# Mutating an antibody against a BON domain protein

A glutamate on a helix was the most distinctive residue of this site, its negative charge met by three basic side chains of the starting antibody Fv. The target was a BON domain protein from Symmachiella. Every structure and binding effect described here was computed, and none was measured.

Target sequence: MPGLVREDRKRNRLNSRDAEIEESVLENLRATSISFGESIACQCQDGRLVLTGTLPSYYHKQLAQEIAGQVEGVRVVINQIQVDFAKSSRPR

Starting Fv: VH: QVQLVQSGAEVKKPGSSVKVSCKASGGTFLDYYYIWVRQAPGQGLEWMGRIDAENGFTNYAQKFQGRVTITADKSTTTAYMELSSLRSEDTAVYYCARQGTVGSERGKIDWGQGTLVTVSS VL: DIQMTQSPSTLSASVGDRVTITCRASQSVRKYLAWYQQKPGKAPKLLIYKASRLLSGVPSRFSGSGSGTEFTLTISSLQPDDFATYYCQQNIGLIKTFGQGTKLEIK

In silico complex, binder last:
């Protein structure tokens, strides 16, 4: 692909399926809650999905994992989201 | 191939508890949710709850919160459902099921054979 | 918990008929809706997940549609093997909920 920037070409060469998985996961998280979209990042390599970020409860951490695991192509979810009660369960 | 084998039928008195076992084989025990669903005679399916075998976290339907306890024992690859304060309306077939925790396995659900629990005086 | 309501409760039809069963959710479940078939004395069998995705081995006469709060299961040409009770189930969150079921009886 002539004209691809180096970052885009690198991503495409490594695994475009993983990039599609990442985008699907983020889309589903945003659709569930705006705070998920703002608080959670993910990286996928060969179907191995790592979730990072900070959420206010173990319930939210569980829910994020459930949503990510529903995406086709995900083979394992490694949930590294931190629970910080200081961010409290105020409505979002 | 049968991968979930449940304990046998039980007859219980009102006010007592029942604990149904679900022995799993095949696959890795920790890779699954273990799910309990019941069905009273002539009635529909009721989702009761589940456990994530890896971390032990449970989720229960509100109707059963406070009466149901779901556990998983990795060393025996067995899931359990205990229902307390039994009443006649708890008479049902209790099914265990397992479902993979990730997308490539979400369309795969294995079911146990069901366990009839009869609650009568 | 999200409540699921099916209609009709009972449906009588003849072989070759096109039948439709509906399922409504008390709040949006997006596309996270499954359909199960159950025959007497047997455990439920998953037919469709994510509203419209047929499992391998499910006949193509079965189809699902819908999103949000309203969903349908359609059998395009009813066969004798399709006599069963059908349940929808929402699975958007951590707590799952079945509809009350639709018994499909062959005339």
């Amino acid at each position: 692909m002539p004209g691809l920037v180096r970052e885009d070409r690198k991503r495409n060469r490594l695994n475009s399926r993983d990039a599609e998985i990442e985008e699907s996961v983020l889309e589903n998280l945003r659709a569930t809650s705006i705070s998920f979209g703002e608080s959670i990042a993910c990286q996928c390599q060969d179907g191995r999905l790592v979730l990072t970020g900070t959420l206010p409860s173990y319930y939210h951490k569980q829910l994020a994992q459930e949503i990510a695991g529903q995406v086709e192509g995900v083979r394992v979810v490694i949930n590294q989201i931190q629970v910080d009660f200081a961010k409290s369960s105020r409505p979002r | 191939q049968v991968q979930l084998v449940q304990s046998g039928a039980e007859v219980k008195k009102p006010g007592s508890s029942v604990k149904v076992s679900c022995k799993a084989s095949g696959g890795t025990f920790l890779d699954y949710y273990y799910i309990w669903v019941r069905q009273a005679p002539g009635q529909g399916l009721e989702w009761m709850g589940r456990i994530d075998a890896e971390n032990g976290f449970t989720n229960y339907a509100q109707k059963f919160q406070g009466r149901v306890t779901i556990t998983a024992d990795k060393s025996t690859t067995t899931a359990y459902m205990e229902l307390s304060s039994l009443r006649s309306e708890d008479t049902a077939v209790y099914y265990c099921a397992r479902q993979g925790t990730v997308g490539s396995e979400r369309g795969k659900i294995d079911w146990g054979q069901g366990t009839l629990v009869t609650v009568s005086s | 918990d999200i409540q699921m309501t099916q209609s009709p409760s009972t449906l009588s039809a003849s072989v070759g008929d096109r039948v439709t069963i509906t399922c409504r959710a008390s709040q949006s479940v997006r596309k996270y809706l499954a359909w199960y078939q159950q025959k007497p004395g047997k455990a439920p069998k998953l037919l469709i997940y994510k509203a419209s995705r047929l499992l391998s081995g499910v006949p193509s006469r079965f189809s699902g549609s819908g999103s949000g709060t309203e969903f349908t299961l359609t059998i395009s040409s009813l066969q004798p093997d399709d006599f069963a009770t059908y349940y929808c189930q929402q699975n958007i969150g951590l707590i799952k909920t079945f509809g009350q079921g639709t018994k499909l009886e062959i005339k």

That glutamate, E66, shared its helix with Y59, Q62, L63 and Q70. Numbering runs sequentially along each chain. Each round mutated the incumbent, the best design so far, and was compared with it.

## Round 1

The heavy chain changed from R to K at position 50 and R to N at position 106. Both arginines had formed salt bridges with target E66. The variant ranked better and became the incumbent. K50 kept its bridge, N106 made no steady contact, and heavy-chain Y33 packed against E66 instead of hydrogen bonding to it. Relief of crowding among positive charges may have helped.

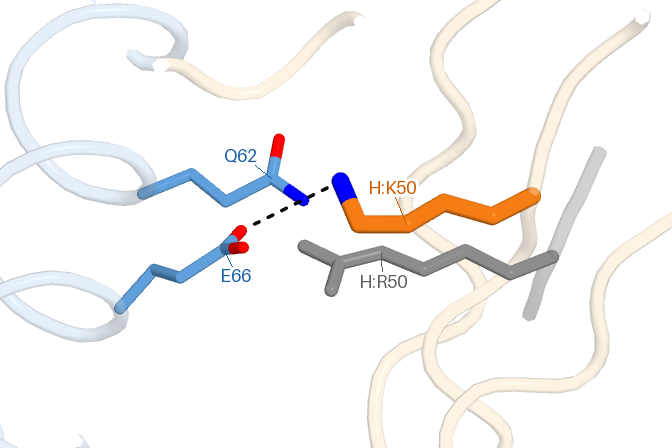
Heavy-chain R to K at position 50 near Q62 and E66, with the old side chain gray, the new one orange and target residues blue. Dashes in these pictures mark polar contacts in a single prediction; some don't hold up in repeat predictions, and the text doesn't count them.

## Round 2

Heavy-chain mutations of K to R at position 50 and E to R at position 105 replaced an E66 partner and a residue touching target Q70 and the V71 backbone. Predicted affinity fell. Both arginines bridged to E66, possibly restoring the crowding.

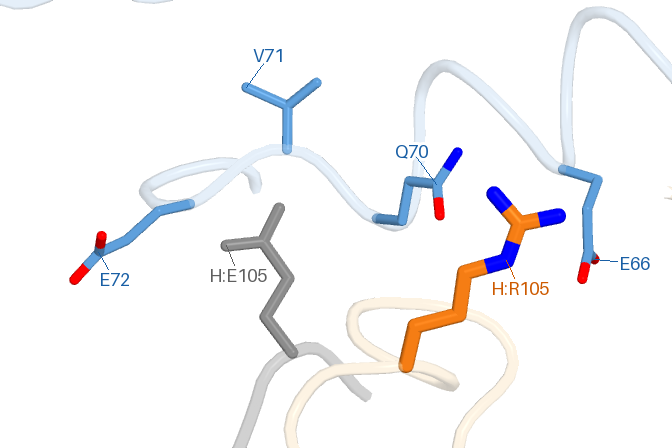
Heavy-chain E to R at position 105, with target E66, Q70, V71 and E72.

## Round 3

Heavy-chain Y to V at position 33 accompanied light-chain R to G at position 30. The tyrosine had rested against target E66, while the arginine had hydrogen bonded to N28 and lain against A31. The variant ranked far worse. Neither smaller residue kept a steady contact, and light-chain Y32 also lost its bond to N28, suggesting that reach mattered.

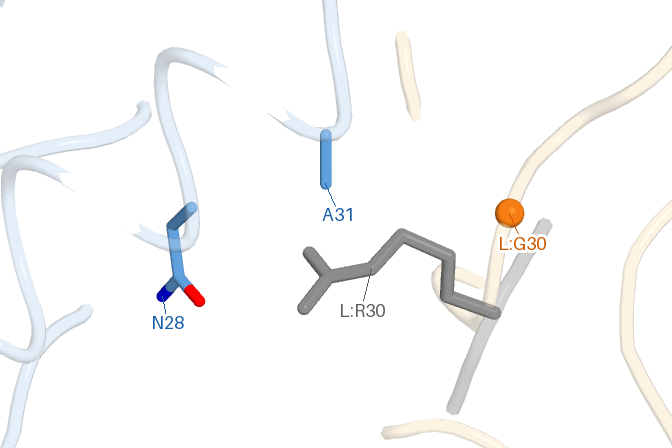
Light-chain R to G at position 30, with target N28 and A31.

## Round 4

The heavy chain took K to R at position 50, opposite target E66, and V to T at position 102, which had packed against R75 and V76. Binding was predicted to be much weaker. R50 retained the bridge, and T102 hydrogen bonded to the V74 backbone but left V76. A hydroxyl may suit this partly nonpolar patch poorly, although the arginine could also have been responsible.

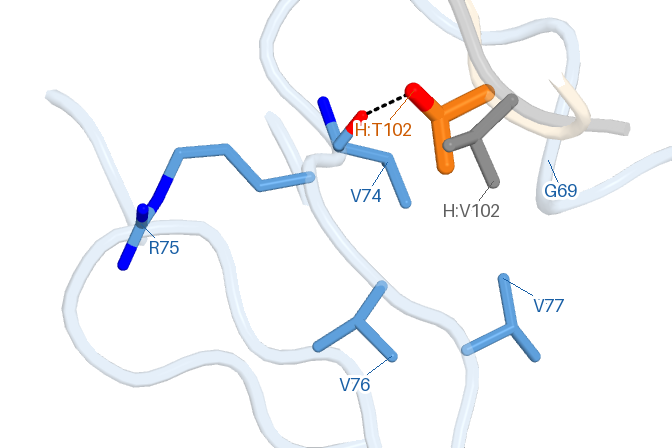
Heavy-chain V to T at position 102, with target V74, R75 and V76.

## Round 5

Light-chain L to Q at position 94 altered a residue nestled among target Y59, Q62, L63 and E66. This mutation alone was predicted to be severely damaging. The complex could no longer be modelled with confidence, plausibly because a polar amide could not replace leucine's hydrophobic packing.

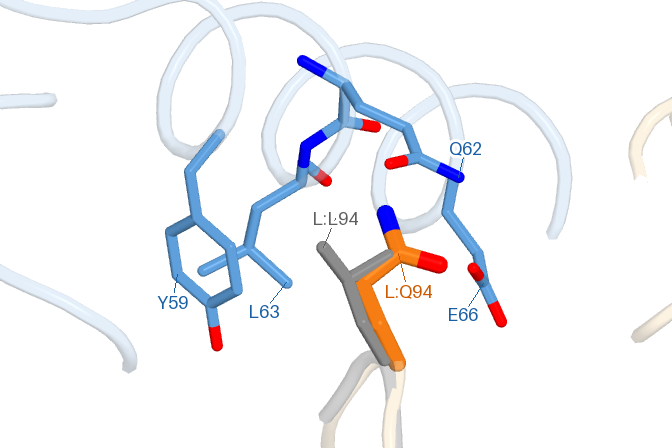
Light-chain L to Q at position 94, overlaid on the earlier pose beside target Y59, Q62, L63 and E66.

## Round 6

The heavy-chain mutations were N to Y at position 59, previously hydrogen bonded to target Q62, and T to N at position 101, which had grazed G69. Predicted affinity dropped sharply. The new tyrosine packed against the target's Y59, while N101 only brushed Q65. Ring packing may have been a poor exchange for the bond to Q62.

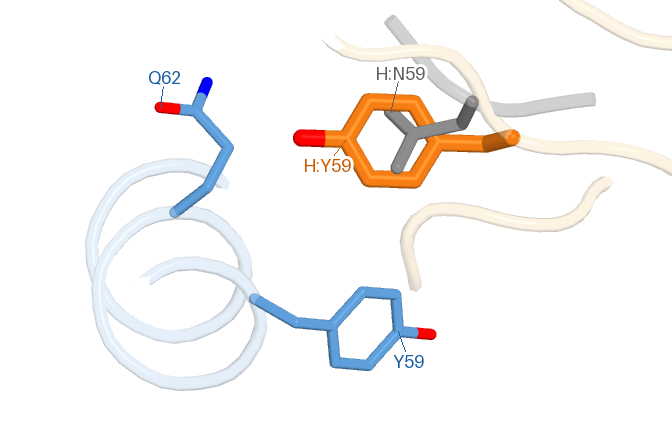
Heavy-chain N to Y at position 59, with target Y59 and Q62.

## Round 7

Heavy-chain G to S at position 107 changed a CDR-H3 residue with no steady target contact. The mutation was predicted to be advantageous and was carried forward. Serine made no steady contact either, so the interface offered no explanation, though it may have restrained the loop.

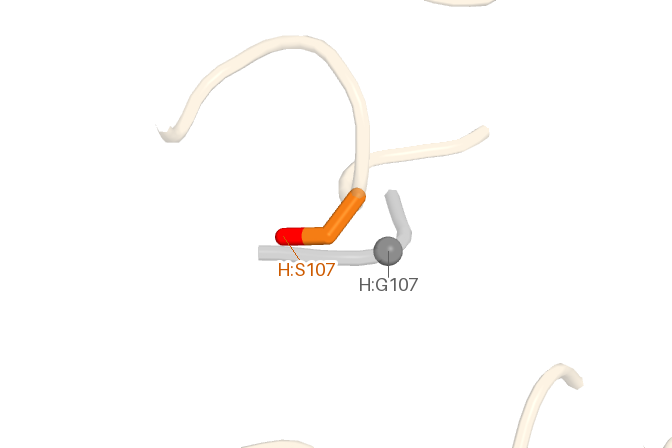
Heavy-chain G to S at position 107, with no target residue near enough to draw.

## Round 8

Heavy-chain V to I at position 102, against target V74, R75 and V76, was paired with light-chain G to R at position 93, at the fringe of L63 and E66. The pair ranked much worse. I102 shifted from V74 to V77, and R93 merely skimmed Y59 and E66. Arginine may have fitted badly beside L94 in the same loop.

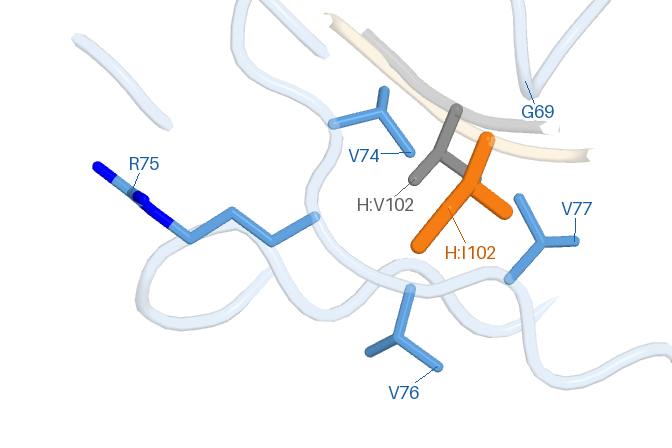
Heavy-chain V to I at position 102, with target V74 through V77.

## Round 9

The light chain changed from N to R at position 91, which had grazed target Q70, and K to W at position 96, which had bridged to E66. Predicted affinity rose, and this became the incumbent. R91 and W96 touched those respective residues only lightly, while heavy-chain D52 gained a hydrogen bond to Q65 despite approaching the like-charged E66. One salt bridge to E66 apparently sufficed, but neither mutation could be credited individually.

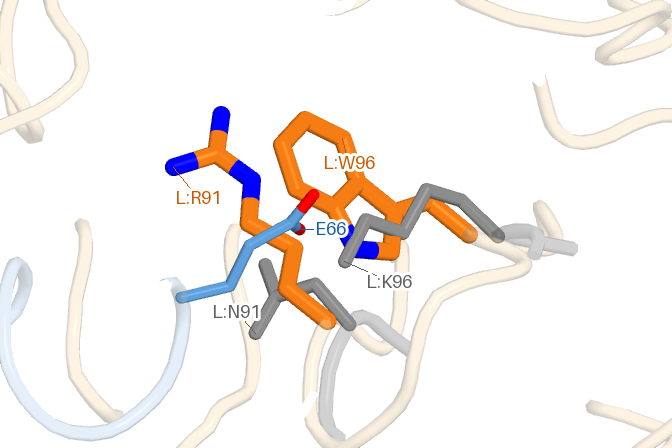
Light-chain K to W at position 96 and N to R at position 91, with target E66.

## Round 10

Heavy-chain G to N at position 103 came with light-chain R to G at position 30. The glycine had made backbone hydrogen bonds to target G69 and V74, and the arginine had contacted N28 and A31. The combination was predicted to be very damaging. N103 kept only the G69 bond, G30 held no steady contact, and heavy-chain K50 lost its bridge to E66. A side chain at 103 may have hindered the close backbone approach.

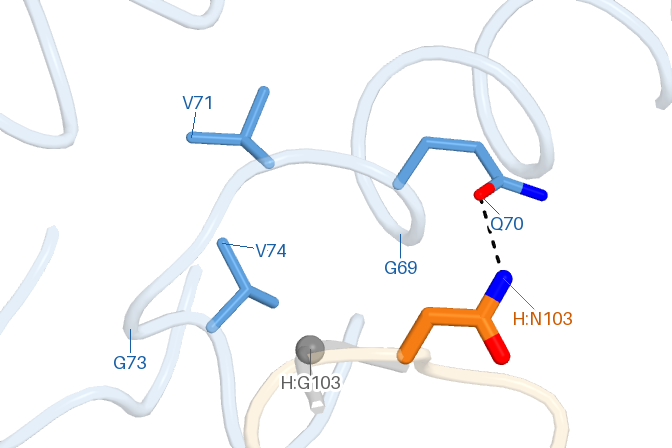
Heavy-chain G to N at position 103, with target G69 and V74.

## Round 11

Heavy-chain Y to Q at position 33 and light-chain L to I at position 94 replaced two residues packed against target E66, the leucine also covering Y59, Q62 and L63. The design ranked far below the incumbent. Q33 hydrogen bonded to E66, while I94 lost E66 but kept its other neighbours. Side-chain shape around the glutamate seemed to matter more than an added bond.

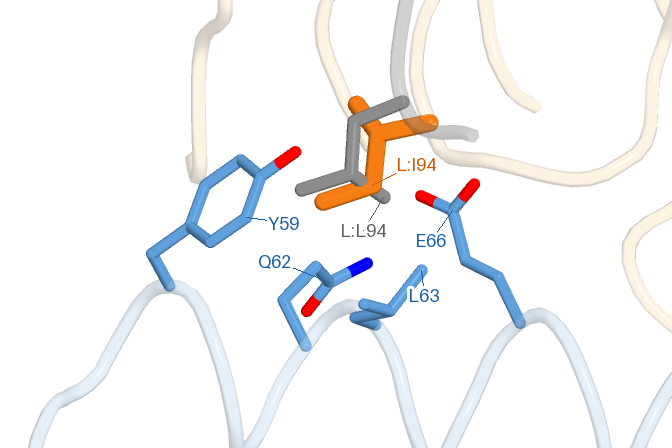
Light-chain L to I at position 94, with target Y59, Q62, L63 and E66.

## Round 12

Heavy-chain F to Y at position 57 added a hydroxyl to a ring lying against target Y58, Y59 and Q62. The variant was predicted to bind more weakly. Tyrosine retained only Q62, and heavy-chain D52 lost its bonds to Q62 and Q65, suggesting that the hydroxyl displaced CDR-H2.

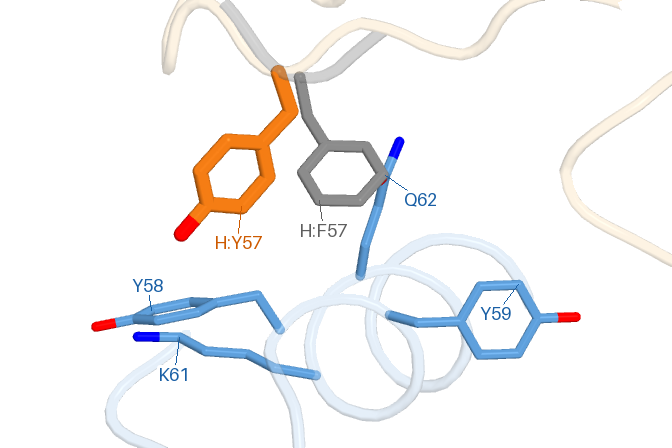
Heavy-chain F to Y at position 57, with target Y58, Y59, K61 and Q62.

## Round 13

Heavy-chain V to I at position 102, on target V74 through V76, joined light-chain Y to N at position 32, which had hydrogen bonded to N28 and packed against Q70. This ranked worse. I102 preserved its packing, but neighbouring G103 lost its V74 bond, and N32 scarcely reached Q70. Asparagine was probably too short to span both partners.

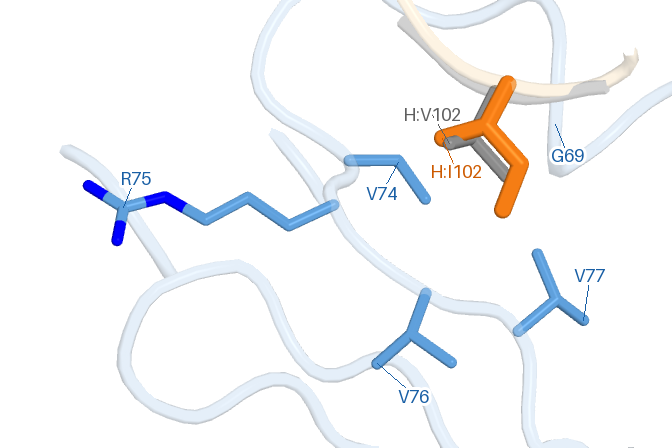
Heavy-chain V to I at position 102, with target G69 and V74 through V77.

## Round 14

Heavy-chain K to R at position 50, facing target E66, was combined with light-chain R to N at position 30, facing N28 and A31. Predicted affinity fell steeply. The salt bridge survived, but N30 only brushed its partners and heavy-chain D52 lost both hydrogen bonds. Lost reach at 30 or extra bulk at 50 could have contributed.

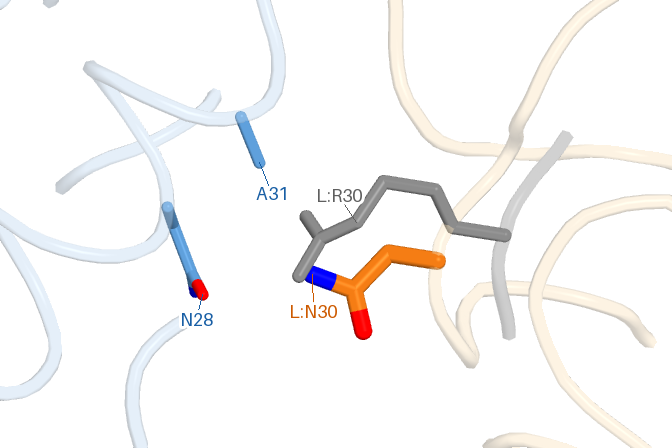
Light-chain R to N at position 30, with target N28 and A31.

## Round 15

The heavy chain received Y to H at position 33, which had packed against target E66, and N to L at position 55, which had hydrogen bonded to Q62. Much weaker binding was predicted. H33 hydrogen bonded to E66, L55 just grazed Q65, and D52 again lost its bonds. Leucine probably disrupted the polar network around the two glutamines.

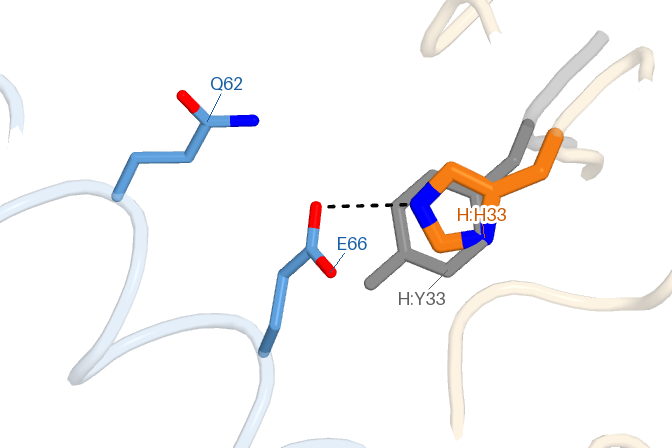
Heavy-chain Y to H at position 33, with target Q62 and E66.

## Round 16

Light-chain K to S at position 50 removed a hydrogen-bond donor to the target's Q70 backbone, while R to T at position 91 replaced a marginal Q70 contact. The variant ranked far worse. S50 had no steady contact, T91 remained marginal, and heavy-chain N106 and G103 lost contacts with Q70 and V74, respectively. The long side chains may have helped seat this end of the helix.

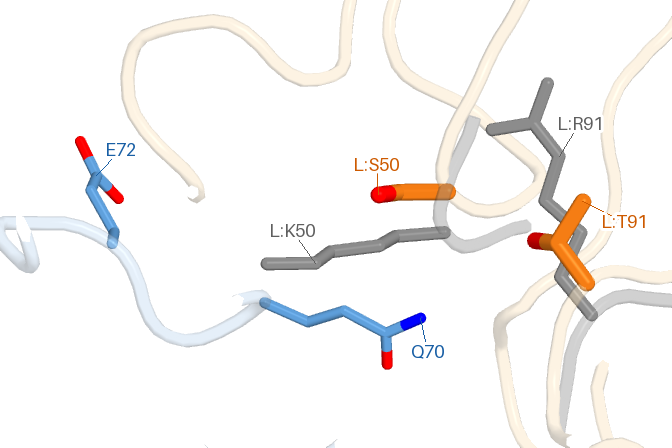
Light-chain K to S at position 50 and R to T at position 91, with target Q70 and E72.

## What the predictions favored

The round 9 design was the best overall and ranked far better than the start, with a confidently modelled interface. It carried heavy-chain K50, N106 and S107 and light-chain R91 and W96.

Final Fv: VH: QVQLVQSGAEVKKPGSSVKVSCKASGGTFLDYYYIWVRQAPGQGLEWMGKIDAENGFTNYAQKFQGRVTITADKSTTTAYMELSSLRSEDTAVYYCARQGTVGSENSKIDWGQGTLVTVSS VL: DIQMTQSPSTLSASVGDRVTITCRASQSVRKYLAWYQQKPGKAPKLLIYKASRLLSGVPSRFSGSGSGTEFTLTISSLQPDDFATYYCQQRIGLIWTFGQGTKLEIK

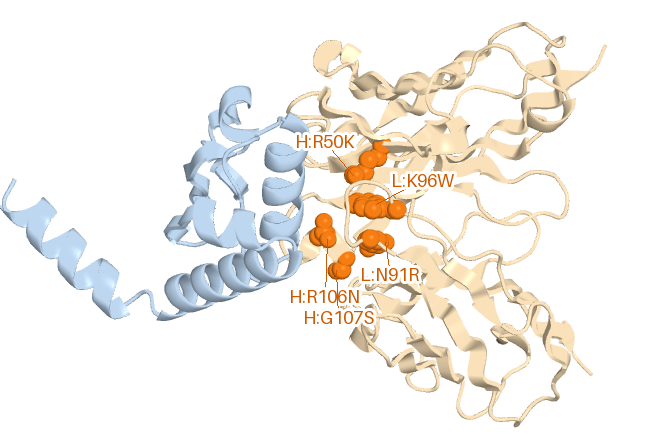
The final complex, with the target pale blue, the binder pale orange and side chains differing from the start as orange spheres.

The predictions favored a single salt bridge to target E66, from heavy-chain K50, with heavy-chain Y33 packed alongside. The surface around target Y59 preferred nonpolar partners, light-chain L94 and heavy-chain F57, while Q62 and Q65 were served by the short polar heavy-chain D52 and N55. Heavy-chain V102 and G103 supplied compact packing and backbone bonds around target V74. Long or aromatic light-chain residues, R30, Y32 and K50, reached target N28 and Q70.

The clearest changes to avoid, each tested alone, were glutamine at light-chain 94 and tyrosine at heavy-chain 57. Paired mutations also argued, less conclusively, against arginine at heavy-chain 50, replacing heavy-chain Y33 or V102, and shortening the light-chain residues that reached N28 and Q70.